Researcher: The target is histone acetyltransferase HPA2 from Myxococcaceae: MANTTLEKGNTDYAIIVADRGSELVGYICYGPTPMTEDTFDLYWIASAPEVRGQGVGAALVSAMEGDLRRRNGRLIRVETSATEAYGPTRGFYASMKYGEEARIRDFYKVGDDLIILTKRL

The starting design is a 70-residue minibinder: MVLKKYDPEEVSKMSEEEQKELFEKLLYLMEKKYVYSAKPEEVIKEELEKFIDELFDGNGDKFIEKLKKR

Structure prediction before any mutation:
Amino acid sequence: MANTTLEKGNTDYAIIVADRGSELVGYICYGPTPMTEDTFDLYWIASAPEVRGQGVGAALVSAMEGDLRRRNGRLIRVETSATEAYGPTRGFYASMKYGEEARIRDFYKVGDDLIILTKRL
Amino acid sequence: MVLKKYDPEEVSKMSEEEQKELFEKLLYLMEKKYVYSAKPEEVIKEELEKFIDELFDGNGDKFIEKLKKR
């Protein structure tokens, strides 16, 4: 499955990096959700501590969303954890207008739910 | 700051030297601590290694060998 999801005939997976000239300081990795029409997964997003508070995360999400709109994308899916450790992460997605679509209780372990967030383009 | 998109097609157009430089920068990103991480770092690292290798059409191993000497 993973090898076929990166083949050219199945729509490319992509990474957008935040480049500060001297080094890369953030990235977002995304691609098509298998067996769907125009649904995409946001796999990973991160930015370095030294660019904290500079809007790098939001810029990366906006760039991905722009790319996906040009590709006629309809739905973006994000998987995350419901625990307190990921509260700031969930707050970030909420600020980008992602909403909770589904939850599986105790998915990772007892007390640690999977949350599926989505945004419609 | 500049945002740049990469996919396998874009990487395939780069020279071997450019691919090596990009590969090394992406590996460095994998080792940095981040403030926006949706999943545990171990899961992220494992999945990103597979994605980066596929981005370079399975040729990441030759660059990794050069880095293991550290």
């Amino acid at each position: 499955m993973a090898n076929t999801t990166l083949e050219k005939g199945n729509t490319d997976y992509a990474i957008i990096v935040a480049d500060r000239g001297s080094e890369l300081v953030g990235y977002i990795c995304y691609g098509p959700t298998p067996m769907t029409e125009d649904t995409f997964d946001l796999y990973w997003i991160a930015s370095a501590p030294e660019v904290r508070g500079q809007g790098v995360g939001a810029a990366l999400v906006s760039a991905m969303e722009g790319d996906l709109r040009r590709r006629n994308g309809r739905l973006i899916r994000v998987e995350t954890s419901a625990t307190e450790a990921y509260g700031p992460t969930r707050g970030f997605y909420a600020s980008m207008k992602y909403g909770e679509e589904a939850r599986i209780r105790d998915f990772y372990k007892v007390g640690d739910d999977l949350i599926i967030l989505t945004k419609r383009l | 700051m500049v945002l740049k998109k990469y996919d396998p097609e874009e990487v395939s157009k780069m020279s071997e030297e450019e691919q090596k430089e990009l590969f090394e920068k992406l590996l460095y990103l994998m080792e940095k601590k981040y403030v926006y991480s949706a999943k545990p770092e171990e899961v992220i690292k494992e999945e990103l290694e597979k994605f980066i290798d596929e981005l370079f059409d399975g040729n990441g191993d030759k660059f990794i060998e050069k880095l293991k000497k550290r």

How does it sit?

Modeller: The structures and binding effects are all computed rather than measured, so they may be mistaken. The binder's first strand pairs with the backbone of target I15, V17 and D19. Its second helix lies against target L24 and Y27, the following loop reaches target S47, T89 and F92, and its third helix covers target W44 and Y13. This is our first template, the design a mutant has to beat.

Researcher: Does K32T+I44L make the association less stable?

Modeller: No, predicted stability is about the same, so the template stays. Threonine gives up the second helix's salt bridges to target E23 and E50, while leucine rests on target W44 as isoleucine does. Those bridges seem dispensable.

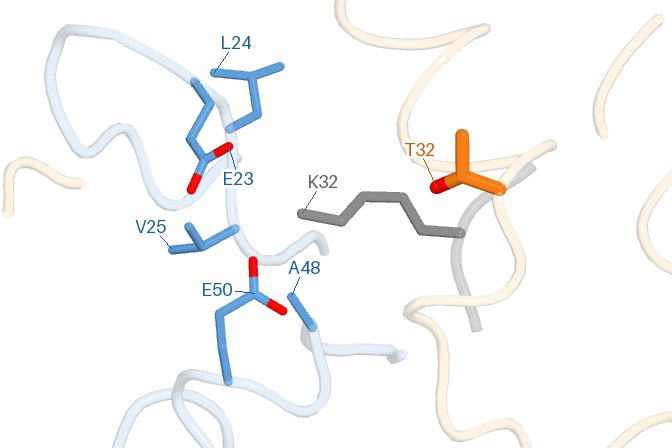
Binder K32T near target E23 and E50, with the old side chain gray, the new one orange and target residues blue. These views use one predicted model apiece and draw its polar contacts as dashes; the discussion ignores those that don't recur across predictions.

Researcher: Does L48M+F51Y push affinity up or down?

Modeller: Neither, the predictions suggest. In the third helix, methionine preserves leucine's hydrophobic contact with target Y27 and W44. Tyrosine trades target A14, I15 and C29 for Y43, W44 and a backbone hydrogen bond to Y13, apparently an even exchange.

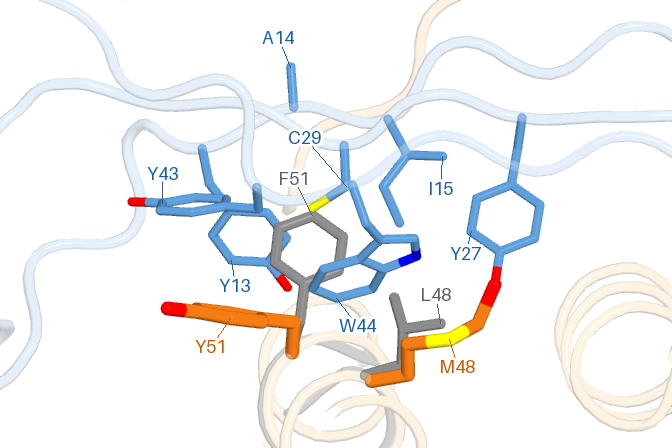
Binder L48M+F51Y among target Y13, Y27, Y43 and W44.

Researcher: Does D7H+E47I retain less affinity than the template?

Modeller: Yes, it is predicted to retain less. Binder loop position 7 only grazes the target either way. Isoleucine 47 shifts from target W44 to Y43, which may be the cost, though neither swap is tested alone.

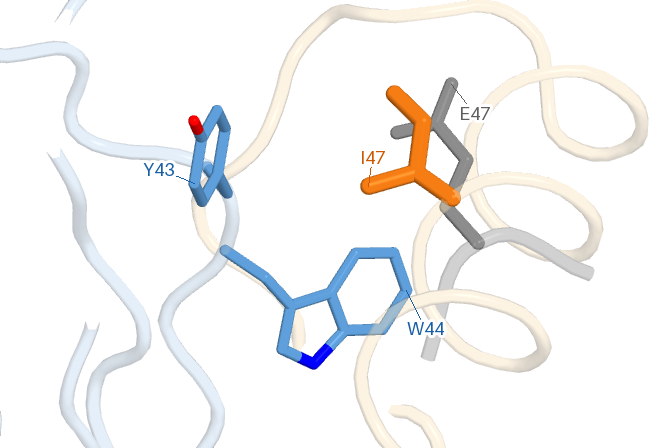
Binder E47I beside target Y43 and W44.

Researcher: Does K5R+A38S+L55M destabilize the association?

Modeller: No, the modelled association is more stable, and this becomes the template. Arginine keeps the strand's salt bridge to target D67, and serine loses the loop's backbone hydrogen bond to target T80. In the third helix, flexible methionine settles against target Y13, A14 and I15, where leucine only brushes I15. That fuller packing may help, but the swaps share the credit.

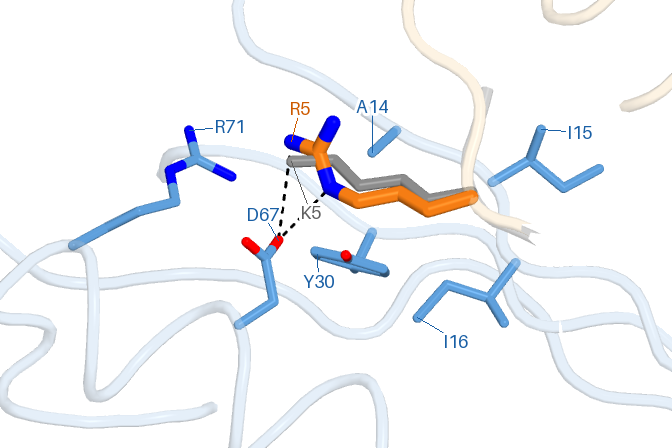
Binder K5R near target I16, D67 and R71.

Researcher: Which way does Y34K+F51R move affinity?

Modeller: Neither way, by the prediction. Binder position 34 makes little contact here with either side chain. Arginine 51 loses target C29 but still lies against Y13, Y43 and W44, plausibly because its flat, charged tip suits aromatic rings.

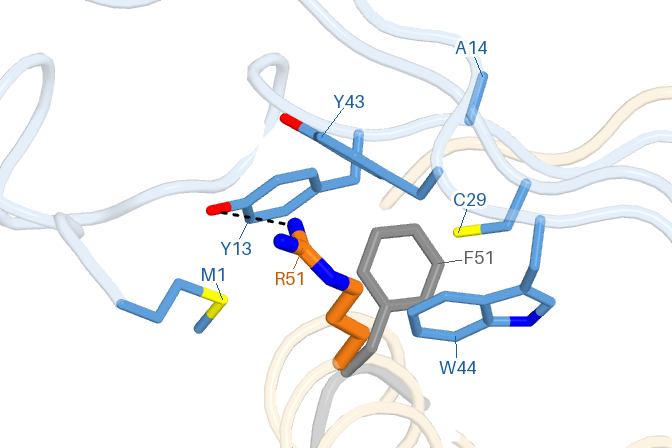
Binder F51R among target Y13, C29, Y43 and W44.

Researcher: Does V2K+D7N+L29I hold less affinity than the template?

Modeller: Yes, predicted affinity falls. Lysine preserves the backbone pairing with target D19, but asparagine loses aspartate's contact with target A14. In the second helix, isoleucine exchanges target G26 for A46 and S47. Its branching near the backbone may fit less well.

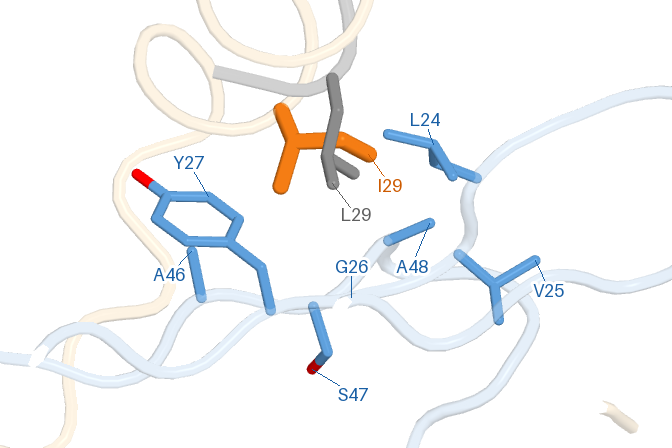
Binder L29I near target G26, Y27, A46 and S47.

Researcher: Is the complex less stable with R5D+L29A+E54D?

Modeller: Yes, far less in the prediction, and no reliable pose emerges. Judging from the template, aspartate 5 would repel target D67, and alanine would remove much of leucine's packing along target L24 to Y27. Binder E54 has only a glancing contact to lose.

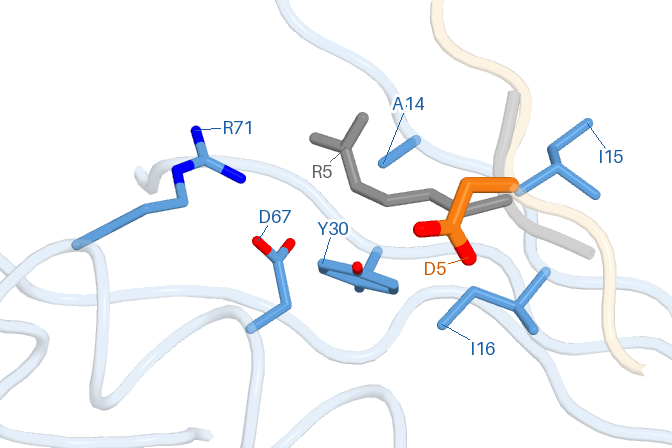
Binder R5D near target D67 and R71.

Researcher: Does L26D+S38A+E54A raise or lower affinity?

Modeller: It lowers predicted affinity sharply, leaving the binder's placement uncertain. In the template, L26 rests on target L24, while binder S38 and E54 hardly engage. Putting a charge at that hydrophobic contact is a plausible cause.

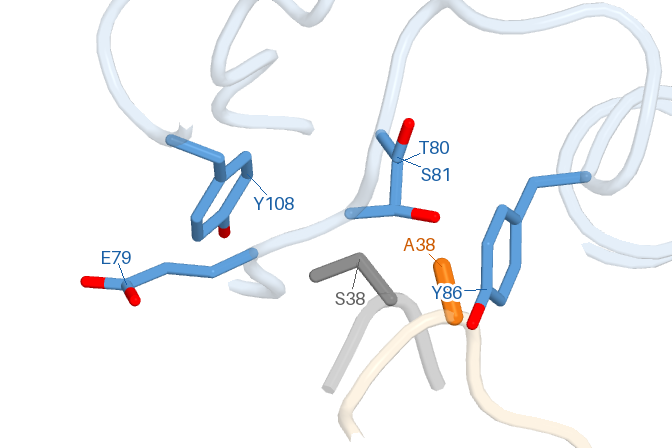
Binder S38A near target E79, T80 and Y86, with the mutant laid onto the template's pose.

Researcher: Does V2K+K33D+S37R retain less affinity than the template?

Modeller: No, it is predicted to hold more, and becomes the template. Binder position 2 still pairs with target D19, while two loosely engaged loop positions take hold. Aspartate touches target A46 and hydrogen-bonds to the backbone of S47. Arginine lies against target Y86, its backbone bonding to T89. Better anchoring of the loop may explain the gain.

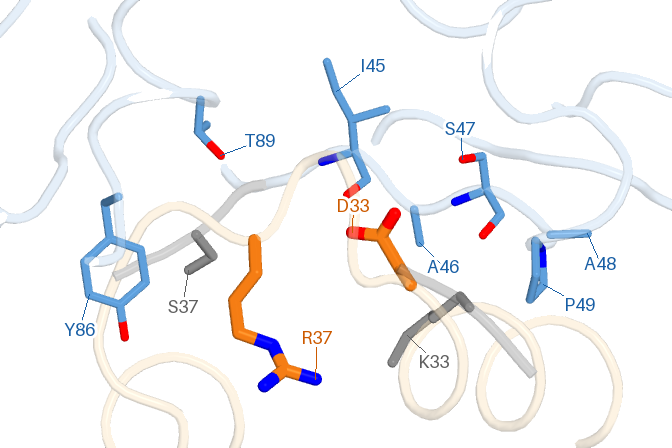
Binder K33D+S37R beside target A46, S47, Y86 and T89.

Researcher: Does L26A+Y36L+K50L make the association less stable?

Modeller: Yes, much less, as modelled. Alanine loses target I15 and a backbone hydrogen bond to Y27. Leucine 36 keeps tyrosine's packing but, lacking a hydroxyl, cannot bond to the backbone of target G57. Binder position 50 loses only a faint contact, so the other swaps look likelier causes.

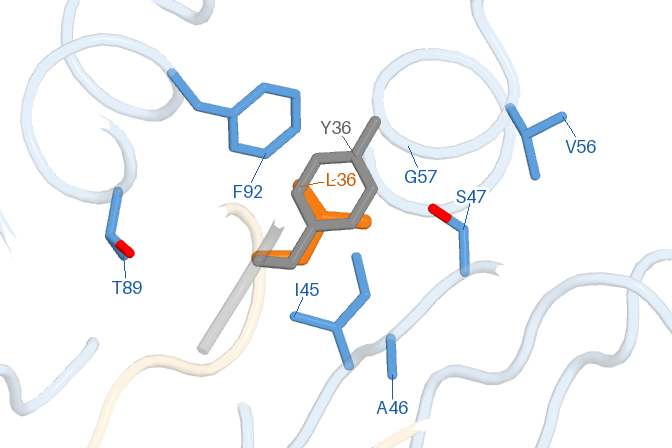
Binder Y36L among target I45, S47, G57 and F92.

Researcher: Does L48N+E54D send affinity up or down?

Modeller: Far down, in the prediction. Asparagine still meets target W44, but a polar amide probably suits that ring less than leucine does. The shorter aspartate loses target Y13, and the binder's loop loses hydrogen bonds to target S47 and T80.

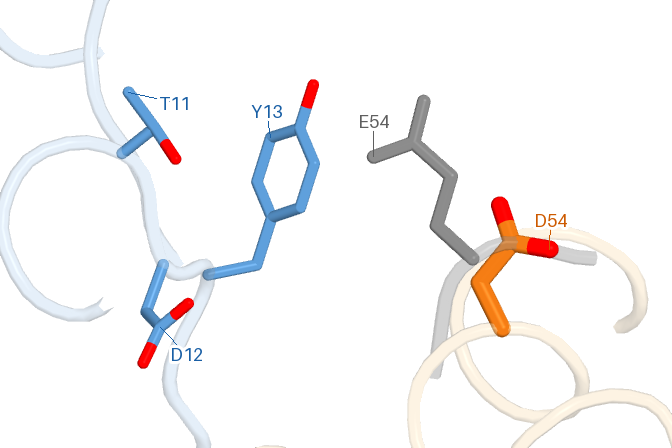
Binder E54D near target T11, D12 and Y13.

Researcher: Does L3F+K4F+E47W keep less affinity than the template?

Modeller: Yes, less is expected. The strand's phenylalanines add contacts, position 3 with target I16, A59 and L60, and position 4 with target V17 and D19. Tryptophan, however, leaves glutamate's partner, target W44, for Y43, which may outweigh the added packing.

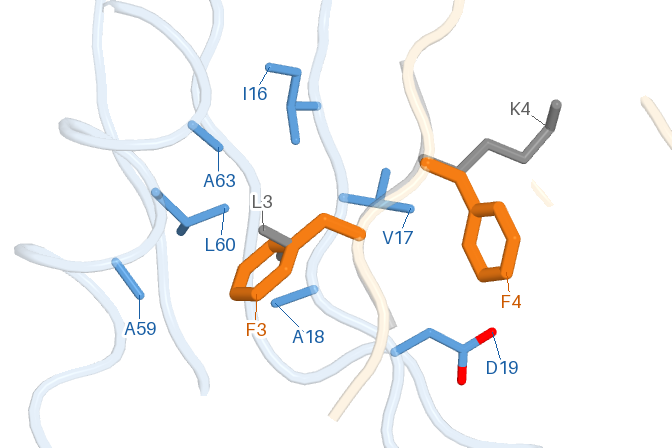
Binder L3F+K4F near target I16, V17, D19, A59 and L60.

Researcher: Does K32T+L48F destabilize the complex?

Modeller: No, computed stability rises, and this becomes the template. Threonine largely withdraws from lysine's contact with target P49. Phenylalanine replaces leucine against target W44, and binder L29 gains target S47. Packing ring against ring is a reasonable explanation, though L48F is not isolated.

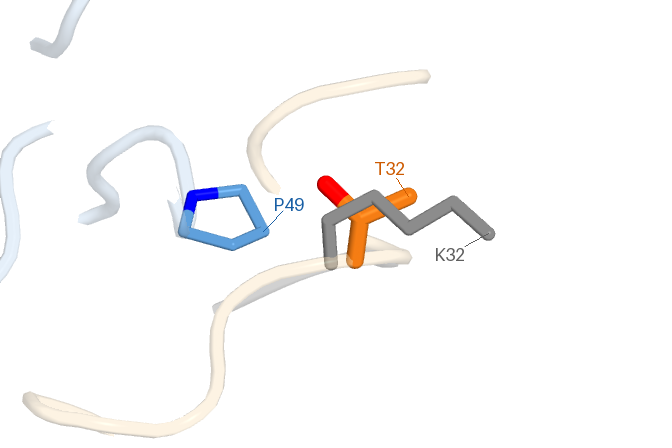
Binder K32T beside target P49.

Researcher: What is your view of P8T+M30W+K39M: affinity up or down?

Modeller: Steeply down, as predicted. Binder helix positions 8 and 30 only skim the target before and after. Methionine lacks lysine's amino group and loses the hydrogen bond to the backbone of target Y43. Binder D33 also lets go of target S47, suggesting a loosened loop.

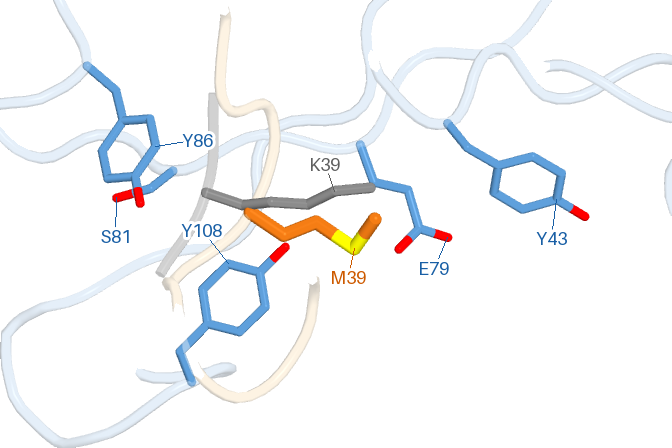
Binder K39M near target Y43, E79 and Y86.

Researcher: Does Y6A+K25Y+E54Y retain less affinity than the template?

Modeller: Yes, far less is predicted. Alanine keeps the strand pairing but loses target V17. The new tyrosines keep the contacts with target L24 and Y13 and add hydrogen bonds to their backbones. These apparently cannot offset the losses, which include binder R5's bond to target Y30.

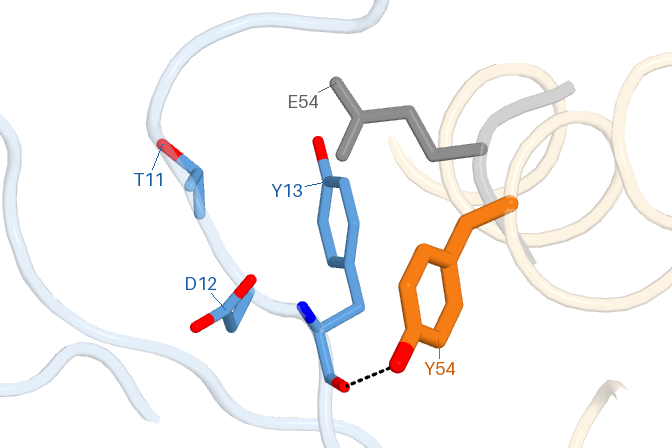
Binder E54Y beside target D12 and Y13.

Researcher: Is the association less stable with K2E+L29M+E47V?

Modeller: Yes, modelled stability drops greatly. Glutamate still pairs with target D19, methionine keeps leucine's partners and adds target A46, and valine retains target W44 while adding Y43. Those contacts don't explain the drop, although the binder's loop does lose contacts with target S47 and R52.

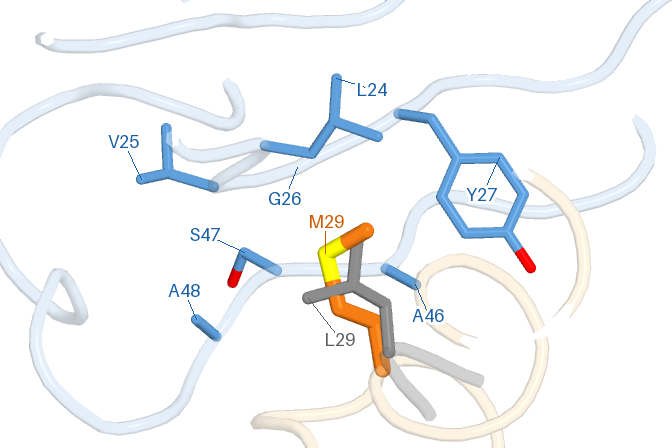
Binder L29M among target L24, Y27, A46 and S47.

Researcher: Does L3M+R37K+M55L push affinity up or down?

Modeller: Predicted affinity goes a long way down. Methionine 3 reaches beyond target A18 to I16, A59 and L60, and lysine preserves arginine's contacts with target Y86 and T89. Leucine 55 loses target Y13 and A14, which again suggests that methionine matters there.

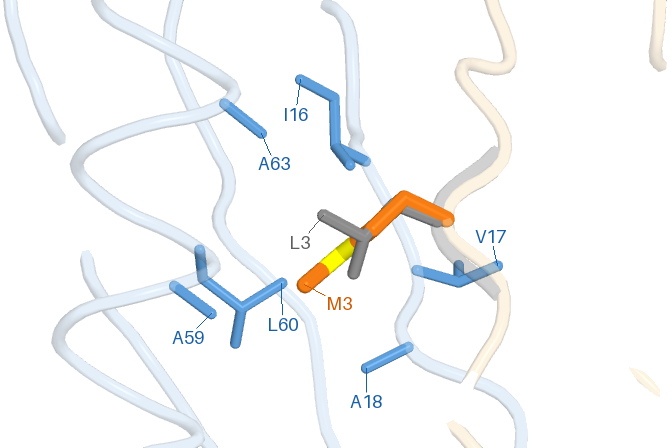
Binder L3M near target I16, A18, A59 and L60.

Researcher: Which design comes out best overall?

Modeller: The one carrying V2K+K5R+K32T+K33D+S37R+A38S+L48F+L55M. It is predicted to bind far better than the start, with a confidently modelled interface.

Its sequence is: MKLKRYDPEEVSKMSEEEQKELFEKLLYLMETDYVYRSKPEEVIKEEFEKFIDEMFDGNGDKFIEKLKKR

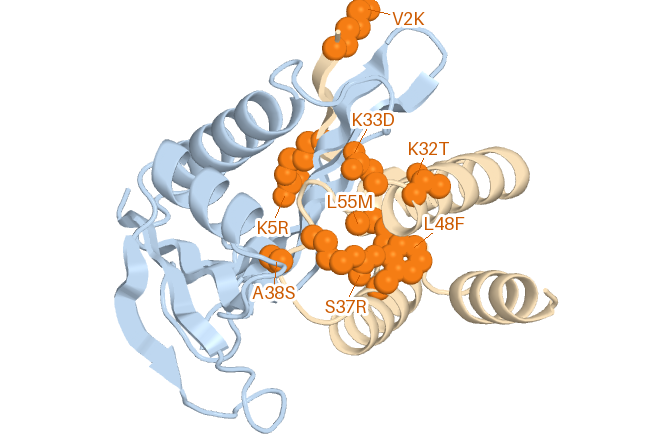
The final complex, with the target pale blue, the binder pale orange and side chains that differ from the start as orange spheres.

Researcher: What does this target want from a binder?

Modeller: The predictions favor a strand paired along target I15 to D19, with a positive residue at binder position 5 facing target D67 and tyrosine at 6. In the second helix, they favor leucines at 26 and 29 against target Y27 and its neighbors. The binder's loop does best with D33, Y36 and K39 supplying hydrogen bonds, and R37 against target Y86. For the third helix, they favor phenylalanine at 48 on target W44 and methionine at 55 on target Y13 and A14, while 51 tolerates tyrosine or arginine.

Because the swaps come in groups, each preference is an inference. The predictions argue against shrinking the second helix's leucines, putting polar residues at binder 26 or 48, removing the loop's hydrogen-bonding groups, or replacing the glutamates at 47 and 54. Extra contacts alone do not ensure better predicted binding.